Designing an antibody against a DksA/TraR zinc finger protein

How can one binder satisfy a surface where arginines and aspartates sit beside methionine, isoleucine and leucine? Buried charges need partners, while nonpolar groups need a close fit. This mostly helical site belongs to a zinc finger DksA/TraR C4-type domain-containing protein from Burkholderiales. All structures and binding outcomes here are computed, not measured.

Target: MRSLLRHRLDDLERRLLDMSQTIDVLLRESAGDSASGWTARDSVPRSRTVETALSEVRTALARFEDGSYGLCGTCGAPIEPERLASRPQVLRCRFCEQQG

Starting antibody Fv: VH: QVQLQESGAEVMKPGASVKISCKATGYTSTSYYMEWMKQRPGGGLEYIGEIYPEDGDTYYNEKFKGKATFTADTSSNTAYMQLSSLTSEDSAVYYCARREGFTLYWGQGTTLTVSS VL: DIELTQSPATLSVTPGDSVSLSCRASQSIDLALHWYQQKSHEPPRLLIKYALARLSGIPSRFSGSGSGTDFTLSINSVETEDFGMYFCGQNLGLPYTFGGGTKLEIK

Computed backbone of the complex, before any changes:
């Protein structure tokens, strides 16, 4: 069960890394090409959002290695199985995530 | 280049079962997802679920649990989807799609007609 | 489930017109939004990945914008081969989902 979620995280990491690399190329092309650089830069989303998503996946993968995968990072309770099934990268249970 | 070939069109009666195949050629890796989609006439695409053939892991969209069953034969690079207890609501085009990292390769689609 | 709502359902235009197609996600999906074109009796064809990145071989008249929940596919100067169905799709959260589609048809 837990090993089955590992390859989903690996797959998600690869896709997020590809997204990050794609954004880097778009930003480089925009900076080099724009007659008014502000417009091109405003059109490409900030890499912080992608970096945050990638960090979440990598943290979940590290939890596989230390044996804590599936535990809420805030309260220590098991994360809901249905959340992990659809979003294996989640780091907190539904209750703690709602706390904002 | 990976090419996916789905089995041919099917005409079925209500209550029957059908098994749609999706054969990959041109690339033989087992480290990929095979995804399945449904498209009714005039409708959008619906994700049915996926299988990871290397270890047989499956995910089913809740809407299709009990309806669809995925299997794979890695020796023949073929994935299968069985649809059970067919009704007219199952009449659609069914696509397989092979996902390798960030790339999706689509089959040509299998038309299923369920009529009484 | 992450719902994708496309609008309008149909766009009737003359070749040479410019159009914008909308896709709204029920929750943030960052840039994990892809645009597909589908011609009659064919599988979908990926046009734009990650909301913004046009695939190799896709004409420059196609462009994508947006992030989070609001996304747009723009077609500058529609050509006759562009008529067909357009779908948005997301693969960030399971189950993966698609929008209902926008039909681009000749006026």
């Amino acid at each position: 069960m837990r090993s089955l979620l590992r390859h989903r995280l690996d797959d998600l990491e690869r896709r997020l890394l590809d997204m990050s690399q794609t954004i880097d190329v778009l930003l480089r092309e925009s900076a080099g090409d724009s007659a008014s650089g502000w417009t091109a830069r405003d059109s490409v989303p900030r890499s912080r959002t992608v970096e945050t998503a990638l960090s979440e996946v990598r943290t979940a993968l590290a939890r596989f290695e230390d044996g804590s995968y599936g535990l809420c990072g805030t309260c220590g309770a098991p994360i809901e199985p249905e959340r992990l099934a659809s979003r294996p990268q989640v780091l907190r249970c539904r209750f703690c995530e709602q706390q904002g | 280049q990976v090419q996916l070939q789905e089995s041919g069109a099917e005409v079925m009666k209500p209550g029957a079962s059908v098994k749609i195949s999706c054969k990959a050629t041109g690339y033989t890796s087992t480290s990929y997802y095979m995804e399945w989609m449904k498209q009714r006439p005039g409708g959008g695409l619906e994700y049915i679920g996926e299988i990871y053939p290397e270890d047989g892991d499956t995910y089913y969209n809740e809407k299709f649990k009990g309806k669809a069953t995925f299997t794979a034969d890695t020796s023949s690079n073929t994935a299968y989807m069985q649809l059970s207890s067919l009704t007219s609501e199952d009449s659609a085009v069914y696509y397989c799609a092979r996902r390798e990292g960030f790339t999706l390769y689509w089959g040509q689609g299998t038309t299923l007609t369920v009529s009484s | 489930d992450i719902e994708l709502t496309q609008s309008p359902a149909t766009l009737s235009v003359t070749p040479g017109d410019s159009v914008s197609l909308s896709c709204r996600a029920s929750q943030s999906i960052d840039l994990a939004l892809h645009w597909y074109q589908q011609k009659s009796h064919e599988p979908p064809r990926l046009l734009i990945k990650y909301a913004l990145a046009r695939l190799s071989g896709i004409p420059s008249r196609f462009s994508g914008s947006g992030s989070g929940t609001d996304f747009t596919l723009s077609i500058n100067s529609v050509e006759t081969e562009d008529f067909g169905m357009y779908f948005c799709g997301q693969n960030l959260g399971l189950p993966y989902t698609f929008g209902g589609g926008t039909k681009l048809e000749i006026k």

Numbering runs sequentially along each chain. Antibody residues are marked heavy-chain or light-chain; all others belong to the target.

Light-chain A53 in CDR-L2 grazes T22 and L26, and light-chain Y96 in CDR-L3 grazes R15. What do A to G at position 53 and Y to L at position 96 do to binding?

Prediction: They impair it. The mutant has no reliable pose, so its contacts cannot explain why.

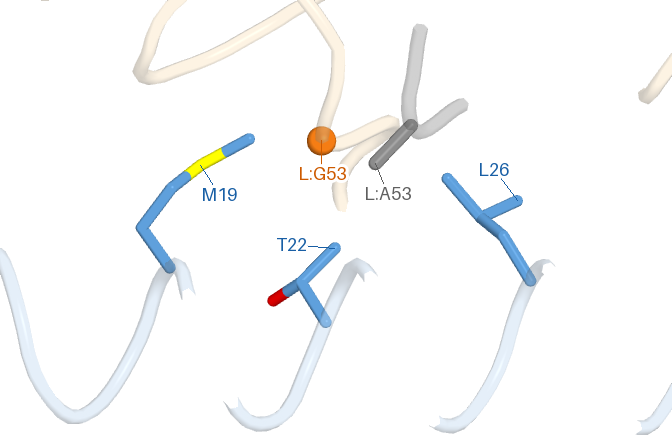
Light-chain A to G at position 53 near M19, T22 and L26, with the old side chain gray, the new orange and target residues blue. These views use one predicted model apiece and draw its polar contacts as dashes; the text follows the consensus of the predictions, so the two can differ.

In CDR-H2, heavy-chain D55 rests on L4, and heavy-chain Y59 brushes R8 and A85. Do D to Q at position 55 and Y to D at position 59 strengthen or weaken the complex?

Prediction: Neither, so they are not kept. Both new residues only skim the target, and the aspartate forms no salt bridge with R8.

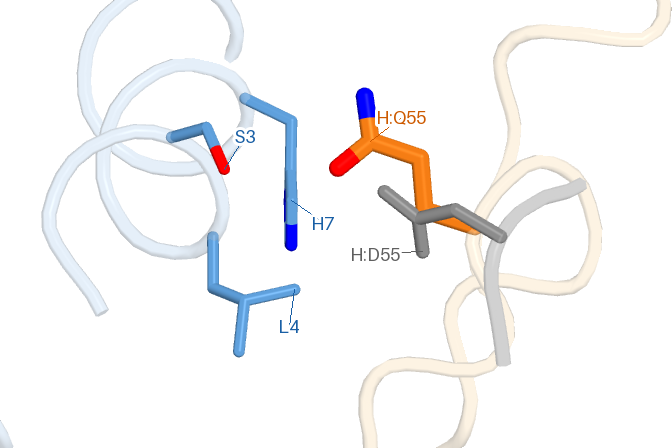
Heavy-chain D to Q at position 55, with S3, L4 and H7.

Light-chain A32 in CDR-L1 grazes M19, and the backbone of light-chain N91 hydrogen-bonds to R15. Where does a mutant with A to G at position 32 and N to D at position 91 stand against the best design so far?

Prediction: Behind it. The aspartate adds a salt bridge to R15, but heavy-chain Y33 and D57 lose hydrogen bonds to the H7 side chain, which may outweigh it.

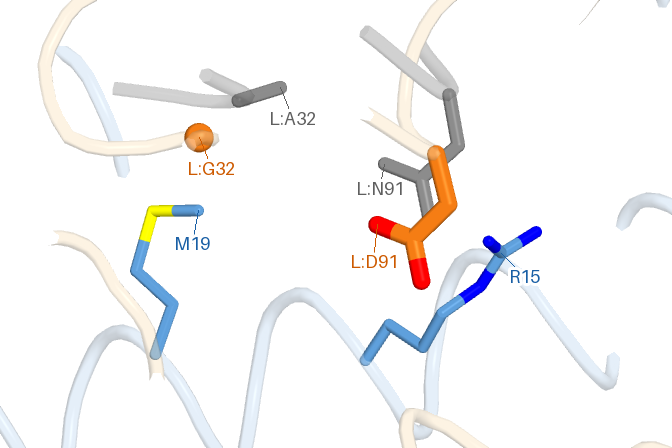
Light-chain N to D at position 91 and A to G at position 32, with R15 and M19.

Heavy-chain Y33 in CDR-H1 hydrogen-bonds to H7 and lies against H7, R8 and D11; heavy-chain G101 in CDR-H3 grazes D11 and R15. How do Y to K at position 33 and G to Q at position 101 affect binding?

Prediction: They impair it. The lysine pairs with D11 but sits near R15, and the glutamine finds no lasting partner. Repulsion may contribute, as may the loss of salt bridges from heavy-chain E50 and D57 to R8.

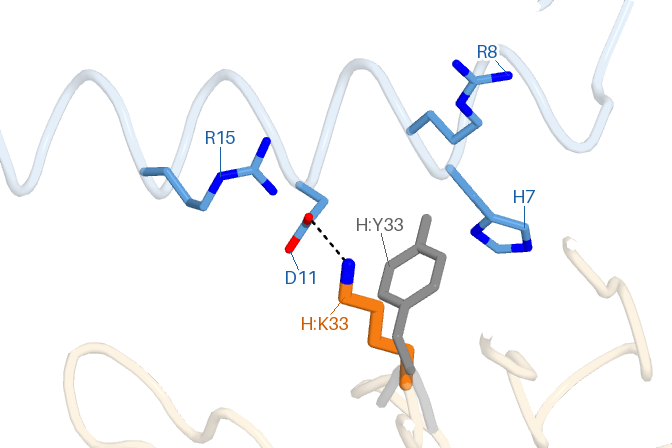
Heavy-chain Y to K at position 33, with H7, R8, D11 and R15.

Heavy-chain G101 has no side chain to offer nearby D11 and R15. Does G to N at position 101 strengthen or weaken the complex?

Prediction: It strengthens it and is carried forward. The asparagine hydrogen-bonds to R14 and nestles against R15 and D18. A small neutral amide plausibly suits this patch of mixed charge.

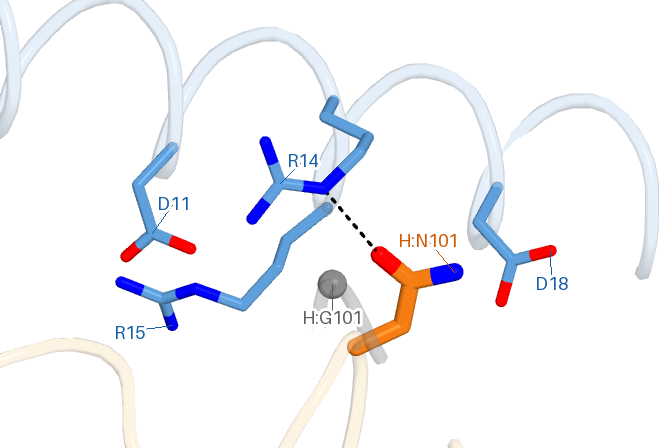
Heavy-chain G to N at position 101, with D11, R14, R15 and D18.

Light-chain L31 in CDR-L1 contacts M19 and I23, while light-chain G93 in CDR-L3 has no steady partner. Where do L to F at position 31 and G to N at position 93 place the mutant?

Prediction: Ahead, and both are kept. The phenylalanine retains M19 and I23 and reaches V44 and S47, while the asparagine stays unengaged. Broader nonpolar coverage is the likely reason, though neither substitution is tested alone.

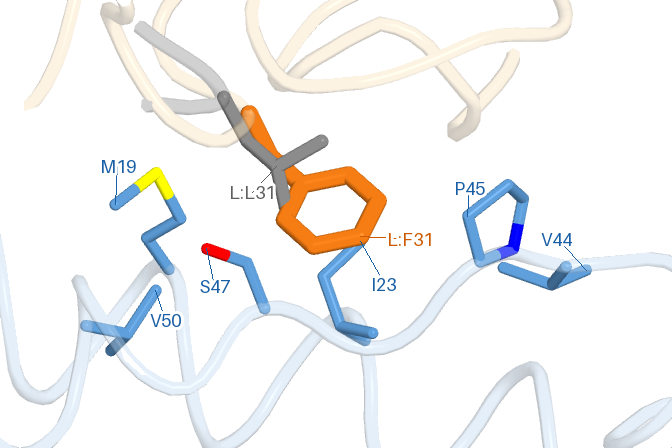
Light-chain L to F at position 31, with M19, I23, V44 and S47.

Heavy-chain Y33 lies against R8 and D11; light-chain Y50 in CDR-L2 hydrogen-bonds to D18 and covers D18, M19 and T22. What happens to binding with Y to D at position 33 and Y to R at position 50?

Prediction: It is greatly impaired, and no dependable pose emerges. Replacing both rings with charges may remove too much packing surface.

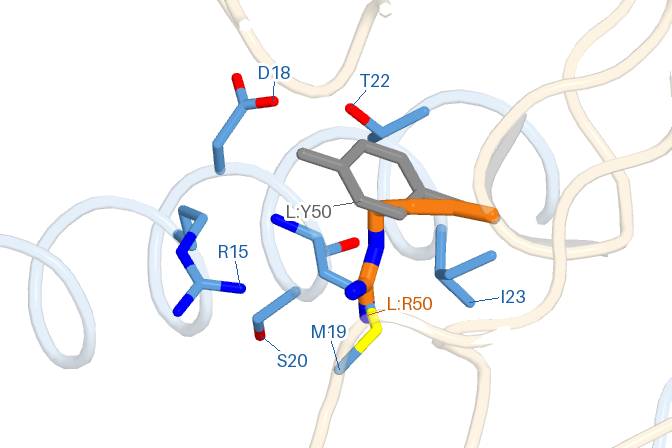
Light-chain Y to R at position 50, overlaid on the earlier pose, with D18, M19 and T22.

Heavy-chain N101 now hydrogen-bonds to R14 and D18 and leans on R15. Does reverting N to G at position 101 strengthen or weaken the complex?

Prediction: Neither, and the asparagine stays. Glycine gives up those bonds, but heavy-chain Y33 regains contact with H7, and heavy-chain R99 loses close approaches to R8 and R14. The value of asparagine seems to depend on the surrounding design.

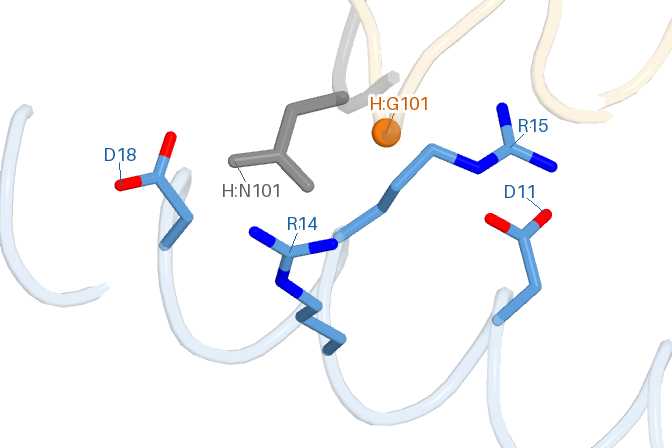
Heavy-chain N to G at position 101, with D11, R14, R15 and D18.

Light-chain Y50 hydrogen-bonds to D18 and spreads across M19 and T22. Where does Y to R at position 50, by itself, leave the mutant?

Prediction: Behind the best design so far, despite a salt bridge to D18, a hydrogen bond to T22 and continued contact with M19. A rigid ring probably fits this partly nonpolar surface better than a flexible, charged side chain.

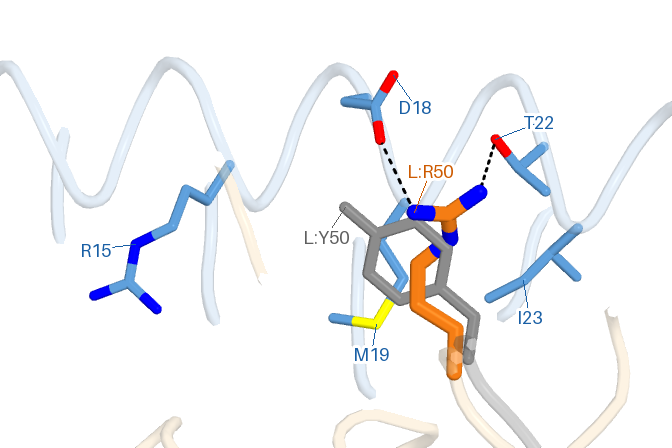
Light-chain Y to R at position 50, with D18, M19 and T22.

Heavy-chain Y59 brushes R8 and A85; heavy-chain R99 in CDR-H3 forms a salt bridge with D11 amid R8, R14 and R15. How do Y to H at position 59 and R to E at position 99 affect binding?

Prediction: They impair it severely. The histidine settles against R8, but the glutamate only grazes R15, and heavy-chain N101 loses contacts. Removing D11's positive partner probably costs more than relieving arginine repulsion gains.

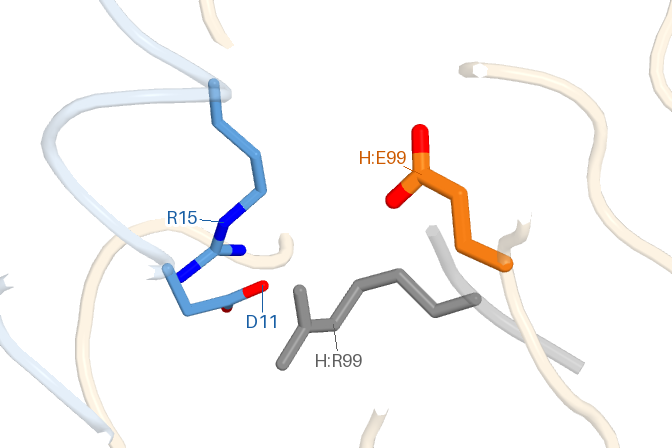
Heavy-chain R to E at position 99, with D11 and R15.

Light-chain Y50 covers D18, M19 and T22, and light-chain L94 in CDR-L3 touches S86. Do Y to R at position 50 and L to M at position 94 strengthen or weaken the complex?

Prediction: They weaken it greatly. The arginine again pairs with D18, while the methionine contacts R8 instead of S86, and heavy-chain E50 loses its bridge to R8. Since the arginine alone does less harm, methionine appears to add a cost.

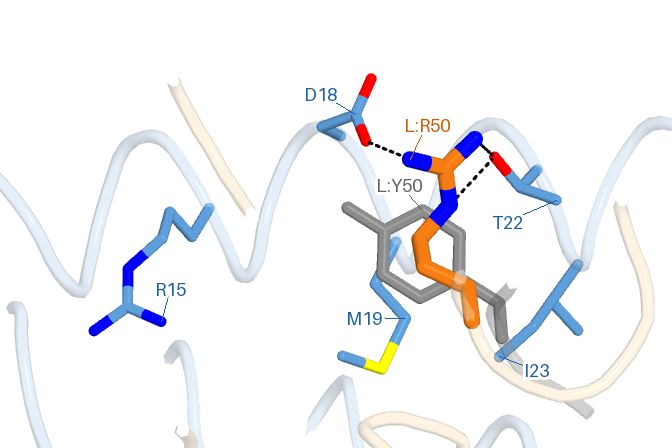
Light-chain Y to R at position 50, with R15, D18, M19 and T22.

Light-chain D30 in CDR-L1 hydrogen-bonds to S47 and T49 and rests on T49 and V50. Where does D to Y at position 30 put the mutant?

Prediction: About level, and it is not adopted. The tyrosine lies against T49 and A53, perhaps trading hydrogen bonds for packing of similar worth.

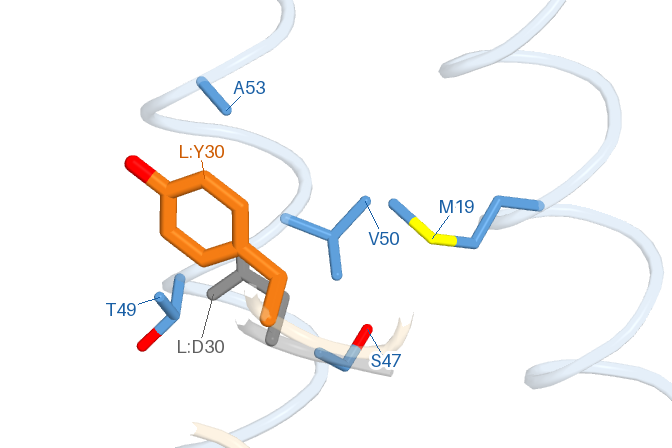
Light-chain D to Y at position 30, with S47, T49, V50 and A53.

Heavy-chain N101 bonds to R14 and D18, and the backbone of light-chain N91 bonds to R15. What do N to D at position 101 and N to Q at position 91 do to binding?

Prediction: They leave it essentially unchanged and are not kept. The glutamine preserves the backbone bond, while the aspartate disengages. New bonds from heavy-chain Y33 to the H7 and R8 backbone may compensate.

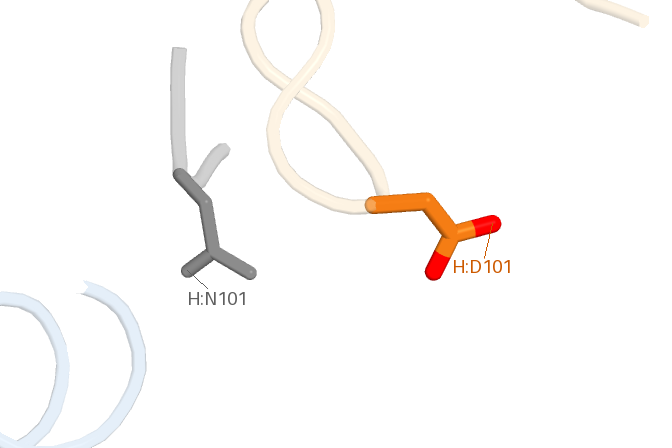
Heavy-chain N to D at position 101, with the old binder overlaid on the new pose and no target residue near enough to draw.

Light-chain L52 in CDR-L2 touches I23, and light-chain Y96 now hydrogen-bonds to R15. Do L to F at position 52 and Y to F at position 96 strengthen or weaken the complex?

Prediction: They weaken it. The ring at 52 adds T22 and L26, but position 96 loses the hydroxyl that bonds to R15. That loss is a plausible cause, though crowding at 52 cannot be excluded.

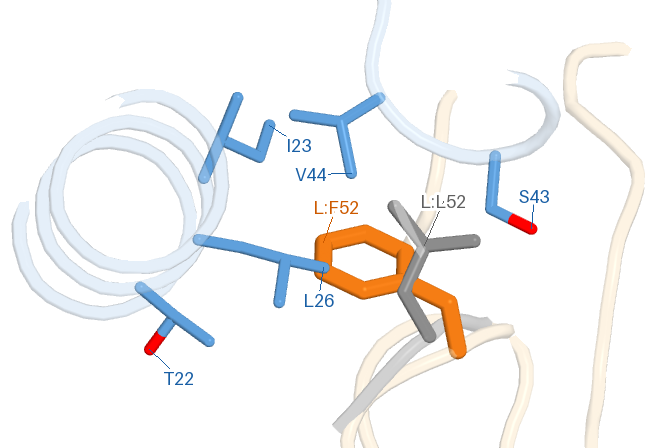
Light-chain L to F at position 52, with T22, I23 and L26.

Light-chain D30 bonds to S47 and T49 beside V50, and light-chain L94 touches S86. Where does a mutant with D to L at position 30 and L to F at position 94 stand?

Prediction: Ahead, and both are carried forward. The leucine sits against T49 and V50; the phenylalanine contacts R8 and S86, with backbone hydrogen bonds to S86. Better packing at either position may offset the loss of heavy-chain salt bridges to R8.

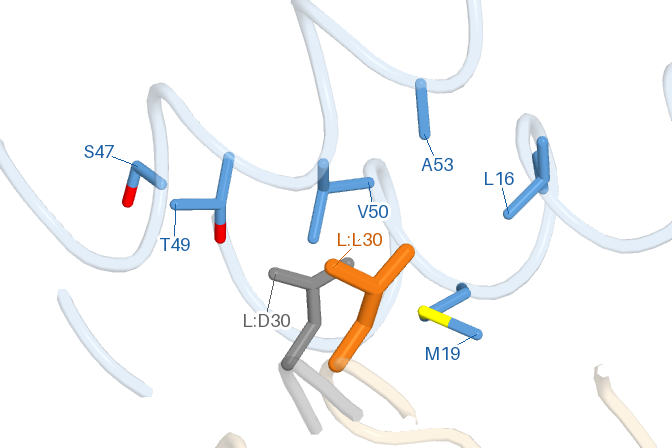
Light-chain D to L at position 30, with S47, T49 and V50.

Heavy-chain Y59 now lies against L4 and R8 and bonds to H7; light-chain L30 covers T49 and V50. How do Y to S at position 59 and L to S at position 30 affect binding?

Prediction: They impair it. Serine at 59 bonds to R8 but loses L4 and H7, and serine at 30 keeps only T49. The smaller side chains probably leave too much surface uncovered.

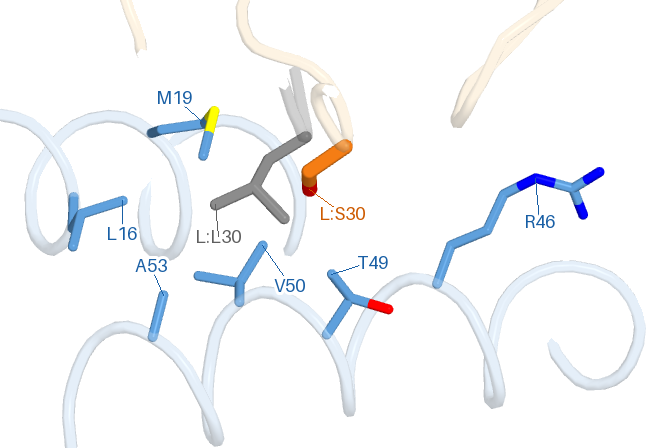
Light-chain L to S at position 30, with M19, T49 and V50.

Light-chain L52 rests against I23. Does L to I at position 52 strengthen or weaken the complex?

Prediction: Neither, so leucine stays. Isoleucine also reaches L26, but the two similarly sized nonpolar residues seem interchangeable here.

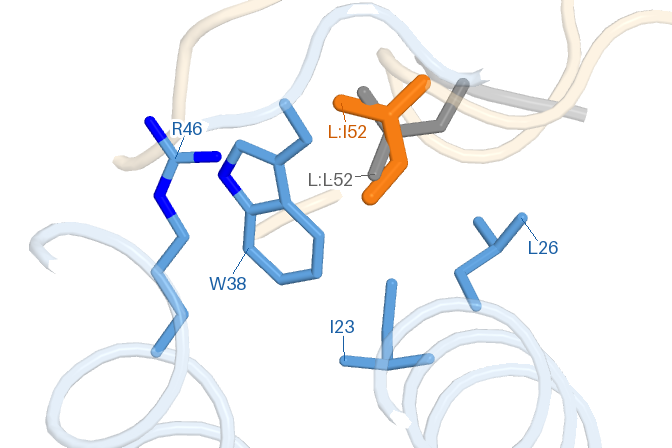
Light-chain L to I at position 52, with I23 and L26.

Heavy-chain Y33 bonds to H7 and touches D11; heavy-chain R99 pairs with D11 near R14 and R15. Where do Y to K at position 33 and R to M at position 99 place the mutant?

Prediction: About level, and neither is kept. The lysine takes over the D11 salt bridge, close to R15, and the methionine lies along R15. This suggests D11's partner can come from either position. The earlier lysine mutant retained heavy-chain R99, possibly crowding positive charges together.

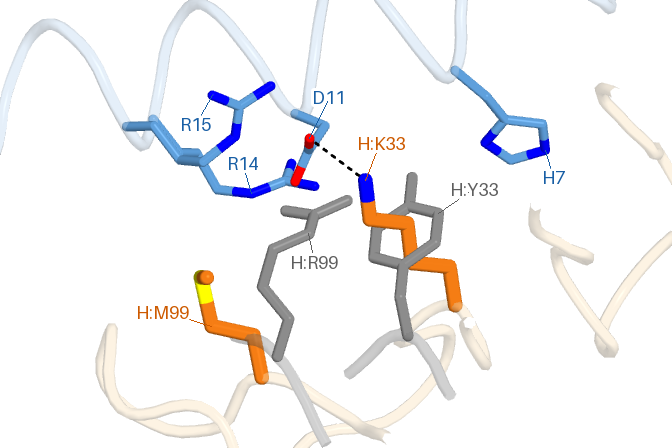
Heavy-chain Y to K at position 33 and R to M at position 99, with H7, D11, R14 and R15.

The best design overall carries heavy-chain N101 and light-chain L30, F31, N93 and F94. Its predicted binding is far better than that of the starting antibody, and its interface is modelled with confidence.

Final sequence: VH: QVQLQESGAEVMKPGASVKISCKATGYTSTSYYMEWMKQRPGGGLEYIGEIYPEDGDTYYNEKFKGKATFTADTSSNTAYMQLSSLTSEDSAVYYCARRENFTLYWGQGTTLTVSS VL: DIELTQSPATLSVTPGDSVSLSCRASQSILFALHWYQQKSHEPPRLLIKYALARLSGIPSRFSGSGSGTDFTLSINSVETEDFGMYFCGQNLNFPYTFGGGTKLEIK

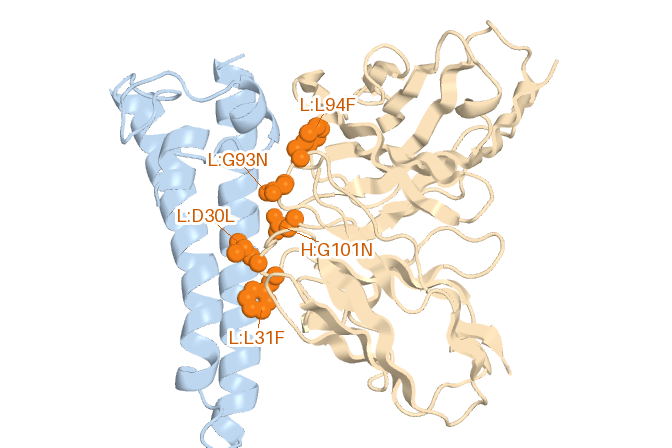
The final complex, with the target pale blue, the binder pale orange and side chains that differ from the start as orange spheres.

What does this target want? The predictions favor nonpolar coverage of M19, I23, T49 and V50, supplied by phenylalanine at light-chain 31 and leucine at 30, with leucine or isoleucine at 52. They favor tyrosine at light-chain 50 across D18, M19 and T22. Evidence from paired substitutions also supports phenylalanine at light-chain 94 by R8 and S86, and tyrosine at 96 to bond with R15.

From the heavy chain, the predictions favor a positive partner for D11, here arginine at 99, with tyrosines at 33 and 59 engaging H7. Asparagine at 101 suits R14 and D18 but is not essential. They argue against arginine at light-chain 50 and, less certainly, against making heavy-chain 99 acidic or shrinking light-chain 30 and heavy-chain 59 together. An added salt bridge is no guarantee of better predicted binding, especially when it replaces a well-fitted ring.